Student: An arginine on a target loop sits beside a hydrophobic patch, with tyrosine and aspartate from our nanobody against it. The target is a PD-(D/E)XK endonuclease-like domain-containing protein from unclassified Theionarchaea.

Target sequence: MRMEKTFYHGIPYTFLFDEKKIKESENHHKGKFLTYSQNLLETRLPDGFSHPPRASRMRFPRLKCYEIDHPLREFAQYAHRVSLEGSRHERMETFLMLSDRASVAVEVPVWMTPKESQLFDSNLTGHIDLVRLTDKIEIWDYKPYASREIFACCQVYWYCRMLSTRLRIDIDEFRCGFFDAYNVYVIEPEYVPFQKTLKDYF

Starting nanobody, numbered sequentially along the chain: QVQLQESGGGLVQPGGSLRLSCAASGSIPDILYIGWYRQVPGKERELVATISVIGETDFADSARGRFTISRGNAKNTVYLQMNNLKPEDTAVYYCWSVDLSDLNGDTWGQGTQVTVSS

The two are predicted to dock like this:
Amino acid sequence: MRMEKTFYHGIPYTFLFDEKKIKESENHHKGKFLTYSQNLLETRLPDGFSHPPRASRMRFPRLKCYEIDHPLREFAQYAHRVSLEGSRHERMETFLMLSDRASVAVEVPVWMTPKESQLFDSNLTGHIDLVRLTDKIEIWDYKPYASREIFACCQVYWYCRMLSTRLRIDIDEFRCGFFDAYNVYVIEPEYVPFQKTLKDYF
Amino acid sequence: QVQLQESGGGLVQPGGSLRLSCAASGSIPDILYIGWYRQVPGKERELVATISVIGETDFADSARGRFTISRGNAKNTVYLQMNNLKPEDTAVYYCWSVDLSDLNGDTWGQGTQVTVSS
């Protein structure tokens, strides 16, 4: 069953998740993700979702990304051949939710409070384009020109940290990256030197 | 509207094999996601196997290693090869698909009976 809620933060963001796919996943943490997703239907998001700091504006830390072979490239190629309604992002997200068994949620709100981050004076916030459940919790950002991206690794790193915080799941249970129809890039978030880079950001 | 028609069910002895077929017809040339569910009377339908448009497969634990799923050359037909069948595999098997012509809809076949008994 697909469940959705629209959040209004200057513009609308429609969070959507599929309970059936989550329940049928073999990921050990599916229950935590299902509970988080269900609670979001009744949750007021923290202040800061309509203004900085947001993960999409982060330029730090500067991370190495690795190109990999991943099913998302092939799904993205197929999505371009199919006529769907909406913006480029909406069409890709709709296609993946319909055609990819592992794609369980889109536009997922995440955050870290000042106490949780111990780096910012206000909430860090974001919306994850796509969550997939495999042997890992996969966090993906769709970037139509992925090979030209400079800061996408930073953005997905912060999505990973925020979701890890919300779920209380170790960061080594995650895989995160960004993709288009030509390339898929990932980082290994458990190896990122957190504290030194954040102090240099500002 | 997509229509799904199953075939290949029947009676088989334990340890035997069956091959189920699902033929898709109607207005959809590309089936994005197709698979098989099964139902024992009095229980909910449960996933058996799925195959995506890009050929990725997924299996329930009860089927993994014994069943395989594949598409035909024209991609309008899906096969479930069931090997080493057990009495616990006795159920009605339903072909199921999601398609782009009905973004919120699932399409179900009529079902085919598989019975595994000595």

Tutor: That arginine is the target's Arg101. Every structure here, and every gain, loss or neutral effect, is a computational estimate rather than a measurement. Each candidate is built on the baseline, the best design so far, and compared with it.

Student: The binder's Val98, in CDR3, only grazes the target's Leu98. What's Val98→Thr likely to do to binding?

Tutor: Likely enhance it, so this becomes the baseline. Threonine keeps valine's shape but adds a hydroxyl, and its hydrogen bond to the backbone of the target's Leu98 probably explains the gain. The binder's Tyr37 and Thr50 also pick up contacts with the target's Glu24 and Arg101, respectively.

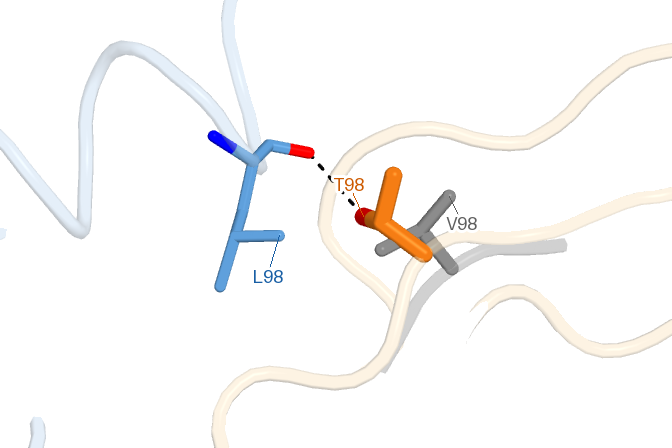
Val98→Thr beside the target's Leu98, with the old side chain gray, the new one orange and target residues blue. Each close-up shows one of several predicted models, with close polar atoms joined by dashes; the discussion ignores those that don't recur across predictions.

Student: Ser52 in CDR2 rests against the target's Phe75. Following Ser52→Leu, how does the binder compare?

Tutor: It is predicted to bind far worse, with no reliable placement on the target. Leucine may be too bulky for the space beside that ring.

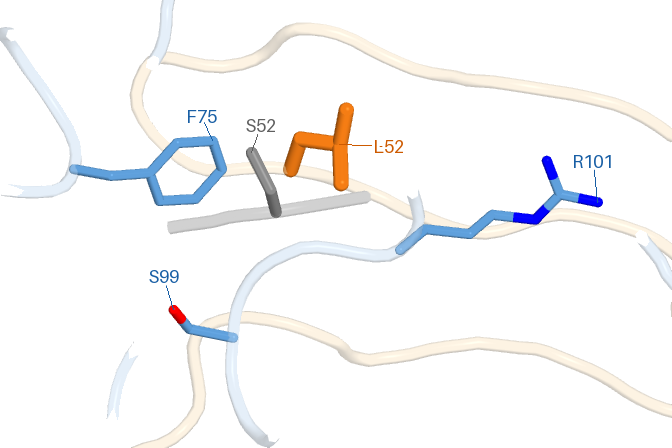
Ser52→Leu laid onto the earlier pose, with the target's Phe75, Ser99 and Arg101.

Student: Leu32 in CDR1 touches the target's Phe95 and Ser99. Does Leu32→Ile cost us anything?

Tutor: Yes, some predicted binding is lost. Isoleucine meets the target's Leu98 and Ser99 but leaves Phe95, and the binder's Tyr37 loses its packing with Glu24. Shape seems to matter even between equally hydrophobic residues.

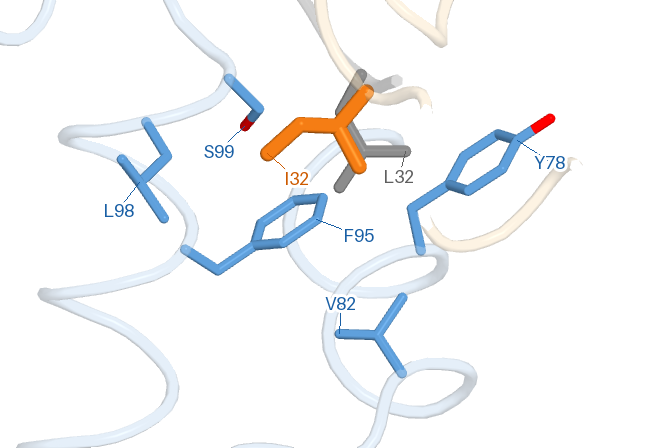
Leu32→Ile among the target's Phe95, Leu98 and Ser99.

Student: Asp99 in CDR3 just brushes the target's Leu98. What do you predict for complex formation with Asp99→Asn?

Tutor: It is predicted to be favoured, and we keep the substitution. Asparagine makes the same faint contact, so the contacts don't explain it. Shedding a negative charge may help.

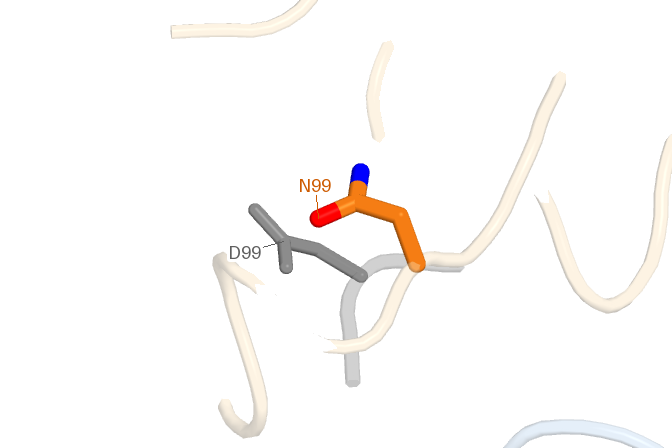
Asp99→Asn, with no target residue close enough to be drawn.

Student: Tyr33 in CDR1 lies against the target's Ser99 and Arg101, while our Thr98 bonds to the Leu98 backbone. Does Tyr33→Arg/Thr98→Asp improve binding?

Tutor: No, predicted binding declines. Arg33 keeps both neighbours. Asp98 trades the hydrogen bond for a salt bridge with the target's Arg2, while the binder's Asp106 loses its own bridge there and Leu103 leaves the target's Thr94. A positive charge beside Arg101 could hurt, but either substitution may be responsible.

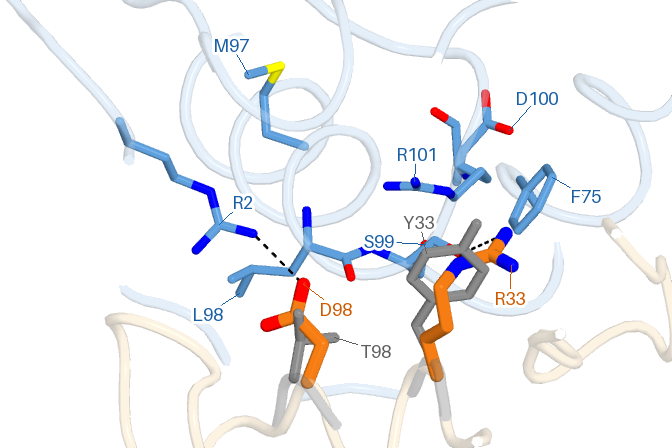
Tyr33→Arg/Thr98→Asp with the target's Arg2, Leu98, Ser99 and Arg101.

Student: With Tyr33 still against Ser99 and Arg101, what's Tyr33→Glu likely to do?

Tutor: Likely enhance binding greatly, giving a new baseline. Glutamate keeps both contacts and forms a salt bridge with Arg101, so complementary charge is the probable reason. Our framework Tyr37 also gains a hydrogen bond to that arginine, although Leu103 slips off the target's Leu98.

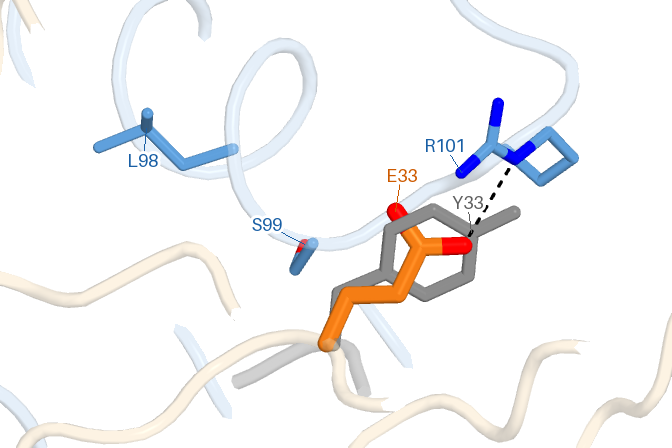
Tyr33→Glu beside the target's Leu98, Ser99 and Arg101.

Student: Our Leu32 now touches the target's Phe95, Leu98 and Ser99, and Ile54 in CDR2 meets Pro71, Glu74, Phe75 and Tyr78. How does Leu32→Phe/Ile54→Tyr compare?

Tutor: It is expected to bind much worse, and no convincing complex emerges. Larger rings may crowd these already occupied sites, though we can't tell which matters more.

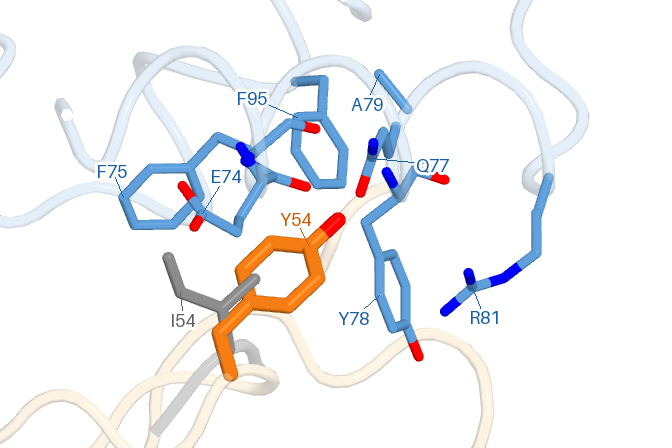
Ile54→Tyr laid onto the earlier pose, with the target's Glu74, Phe75, Tyr78 and Phe95.

Student: Asn104 and Gly105 in CDR3 hardly reach the target's Arg2. Does Asn104→Glu/Gly105→Tyr cost us anything?

Tutor: Yes, a great deal of predicted binding. The nanobody sits differently, with Tyr105 against the target's Arg57 and Glu104 finding no lasting partner. The pair may reshape the loop, so even peripheral positions deserve care.

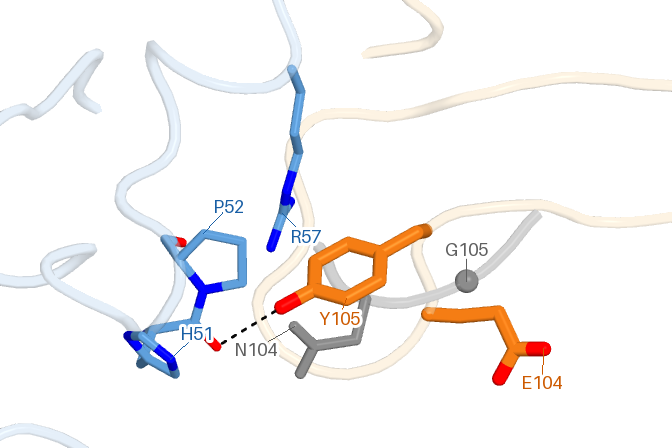
Asn104→Glu/Gly105→Tyr near the target's His51, Pro52 and Arg57, with the old binder laid onto the new pose.

Student: In CDR2, Glu56 touches the target's Pro71 and Asp58 touches Arg101. What happens to complex formation with Glu56→Tyr/Asp58→Asn?

Tutor: It is predicted to be favoured, and both substitutions join the baseline. Tyr56 keeps Pro71 and adds packing and a hydrogen bond with the target's Glu74, while Asn58 stays against Arg101. The new contacts or the reduced negative charge could help, but neither substitution is tested alone.

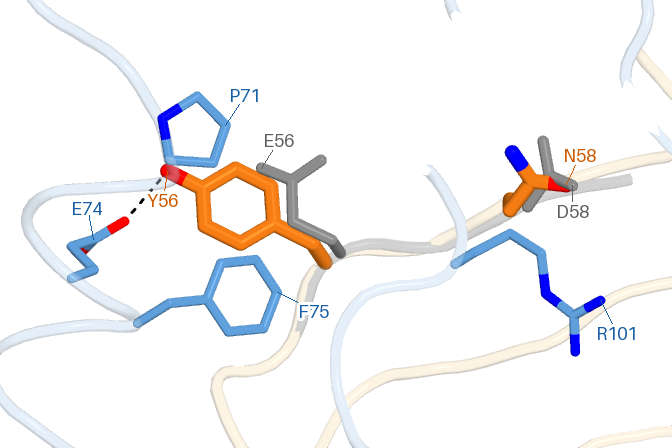
Glu56→Tyr/Asp58→Asn with the target's Pro71, Glu74, Phe75 and Arg101.

Student: Phe59 in CDR2 skims the target's Glu26, as Gly105 does Arg2. Does Phe59→Tyr/Gly105→Arg improve binding?

Tutor: No, predicted binding is on a par, so the baseline stands. Both contacts stay marginal. Evidently position 105 can accept a large side chain, so losing glycine can't by itself explain the earlier change of pose.

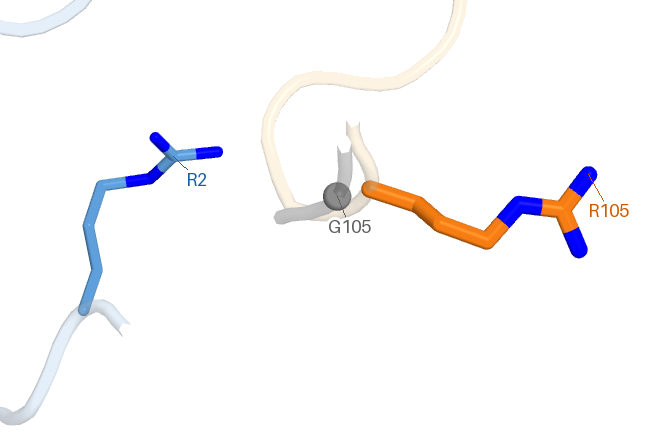
Gly105→Arg near the target's Arg2.

Student: Our Leu32 sits against the target's Phe95, Leu98 and Ser99. What's Leu32→Val likely to do to binding?

Tutor: Likely nothing, and we keep leucine. Valine reaches the same residues, while our Leu103 gains a backbone hydrogen bond to the target's Arg2 and a contact with Leu16. A smaller hydrophobic side chain seems sufficient.

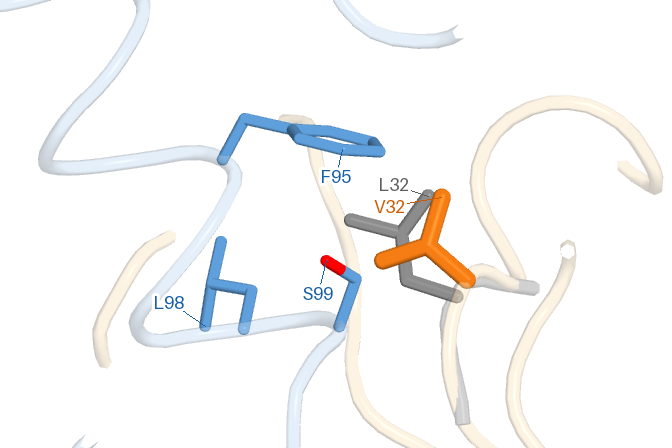
Leu32→Val with the target's Phe95, Leu98 and Ser99.

Student: Our Glu33 touches Ser99 and pairs with Arg101, while our Asn99 grazes the target's Leu98. How does Glu33→Phe/Asn99→Gln compare?

Tutor: It is predicted to bind far worse, without a dependable pose. Phenylalanine can't form the salt bridge, which makes it the natural suspect, but glutamine may contribute.

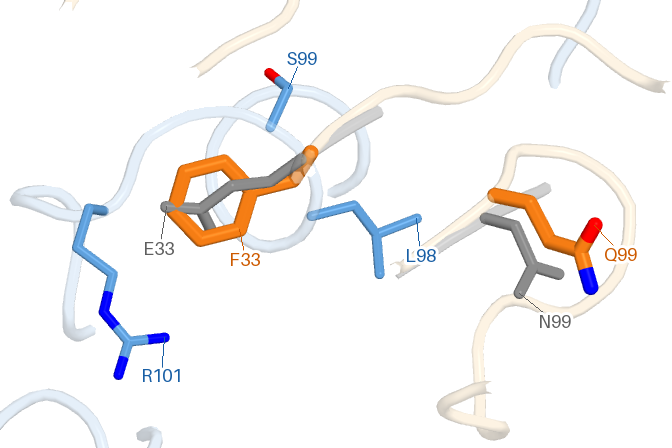
Glu33→Phe/Asn99→Gln with the target's Leu98, Ser99 and Arg101.

Student: Glu33 has that salt bridge, and Tyr56 engages the target's Pro71 and Glu74. Does Glu33→Asn/Tyr56→Glu cost us anything?

Tutor: Yes, computed binding drops. Asn33 retains only Ser99, and Glu56 loses Glu74 while sitting near the target's similarly charged Asp100. Either could hurt, and a new salt bridge from our Asp106 to the target's Lys20 apparently doesn't compensate.

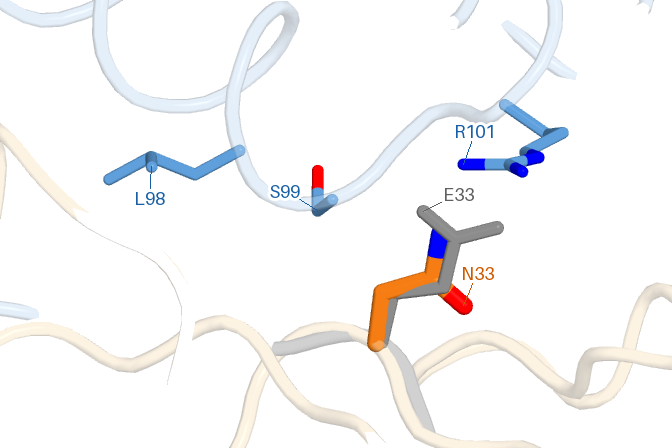
Glu33→Asn beside the target's Leu98, Ser99 and Arg101.

Student: Tyr56 meets Pro71 and Glu74, and Asn58 touches Arg101. What do you predict for complex formation with Tyr56→Glu/Asn58→Thr?

Tutor: It is predicted to be about unaffected, leaving the baseline in place. Glu56 keeps only Pro71, and Thr58 still touches Arg101. Unless threonine offsets a loss, the tyrosine is dispensable, which points toward position 33 in the previous decline.

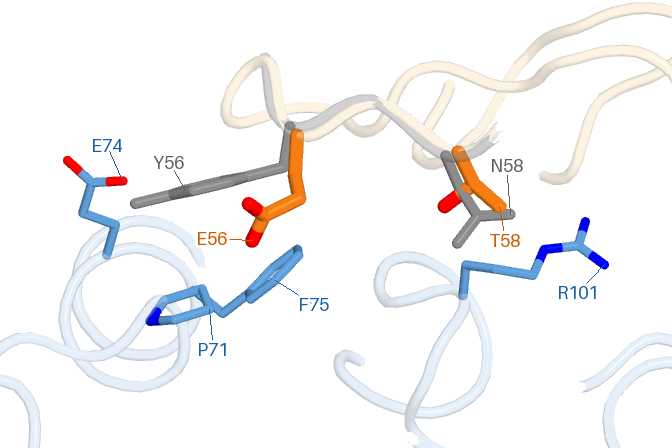
Tyr56→Glu/Asn58→Thr with the target's Pro71, Glu74, Phe75 and Arg101.

Student: Leu32 lies on the target's Phe95, Leu98 and Ser99, and Tyr56 on Pro71 and Glu74. Does Leu32→Tyr/Tyr56→Arg improve binding?

Tutor: No, predicted binding declines. Tyr32 extends to the target's Val82, which our Leu100 leaves, so the ring may displace an existing contact. Arg56 touches only Pro71 and forms no salt bridge with Glu74. Our Leu103 gains the backbone bond to Arg2, and the substitutions' effects can't be separated.

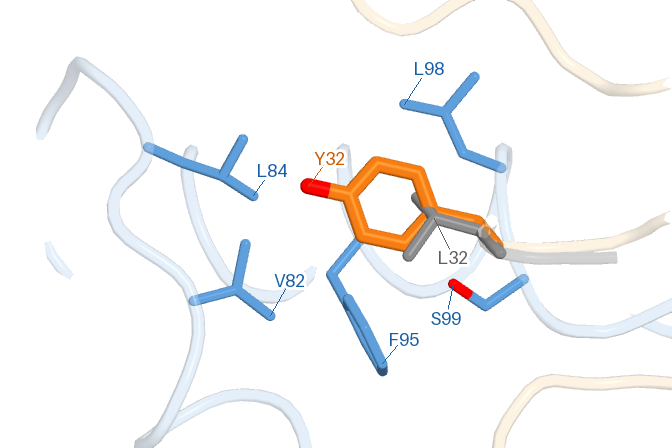
Leu32→Tyr among the target's Val82, Phe95, Leu98 and Ser99.

Student: With Leu32 against that same Phe95, Leu98 and Ser99 patch, what's Leu32→Glu likely to do?

Tutor: Likely diminish binding sharply. The complex can't be modelled with confidence, probably because burying a carboxylate against hydrophobic side chains strips away water without supplying a charged partner.

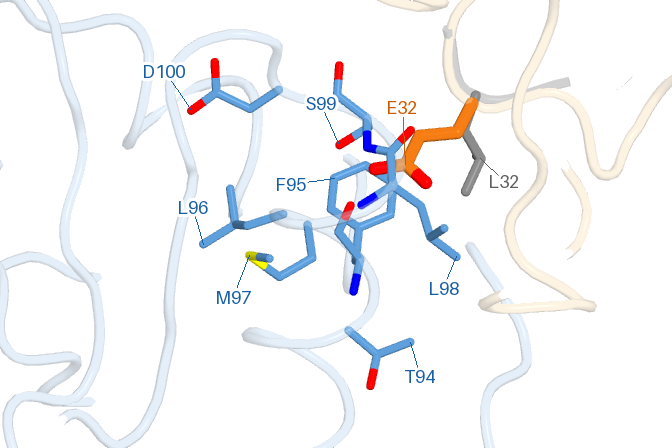
Leu32→Glu laid onto the earlier pose, with the target's Phe95, Leu98, Ser99 and Asp100.

Student: Starting from those same leucine contacts, how does Leu32→Ile compare with the present baseline?

Tutor: It is predicted to bind far worse. Isoleucine keeps those neighbours and our Leu103 gains the backbone bond to Arg2, but our Thr98 loses its packing against the target's Leu98. That hardly explains so large a drop. Nor does branching near the backbone, since valine shares it and is tolerated.

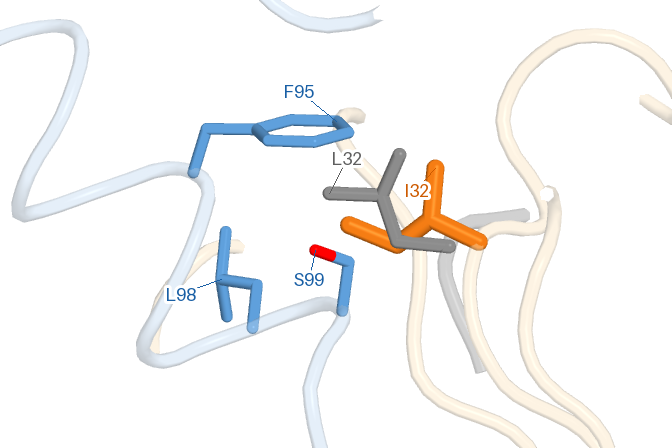
Leu32→Ile with the target's Phe95, Leu98 and Ser99.

Student: Which design comes out best overall?

Tutor: The one carrying Tyr33→Glu/Glu56→Tyr/Asp58→Asn/Val98→Thr/Asp99→Asn. It is predicted to bind far better than the starting nanobody, with a confidently modelled interface.

Final sequence: QVQLQESGGGLVQPGGSLRLSCAASGSIPDILEIGWYRQVPGKERELVATISVIGYTNFADSARGRFTISRGNAKNTVYLQMNNLKPEDTAVYYCWSTNLSDLNGDTWGQGTQVTVSS

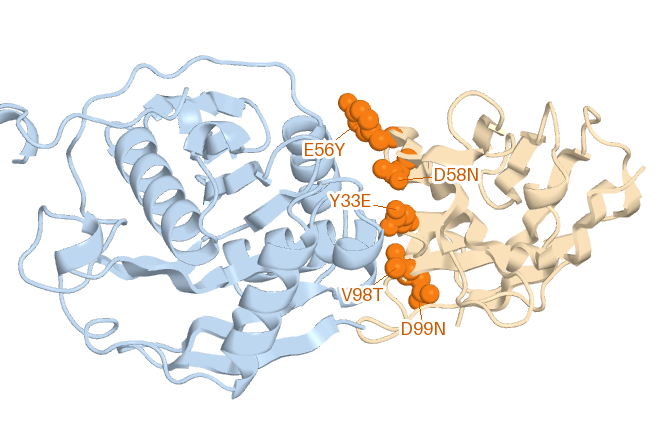
The whole final complex, target pale blue and binder pale orange, with side chains that differ from the start as orange spheres.

Student: So what does this target want from a binder?

Tutor: The predictions favour glutamate at binder position 33, paired with the target's Arg101, and threonine at 98, bonding to the backbone of the target's Leu98. Position 32 suits leucine or valine against the Phe95 patch. Small Ser52 and aliphatic Ile54 sit by the target's Phe75, and neutral asparagine is preferred over aspartate at binder position 99. Tyr56 with Asn58 does well, though Glu56 with Thr58 is comparable.

Other contacts are present but untested by substitution: our Tyr37 bonds to the target's Lys20, Glu24 and Arg101, our Arg64 and Asp106 pair with Glu26 and Arg2, and our Leu100 and Leu103 cover Leu84.

The predictions argue against glutamate or isoleucine at 32 and leucine at 52. With less certainty, because these substitutions come in pairs, they also discourage aromatic rings at 32 or 54, giving up the negative charge at 33, and combining Glu104 with Tyr105.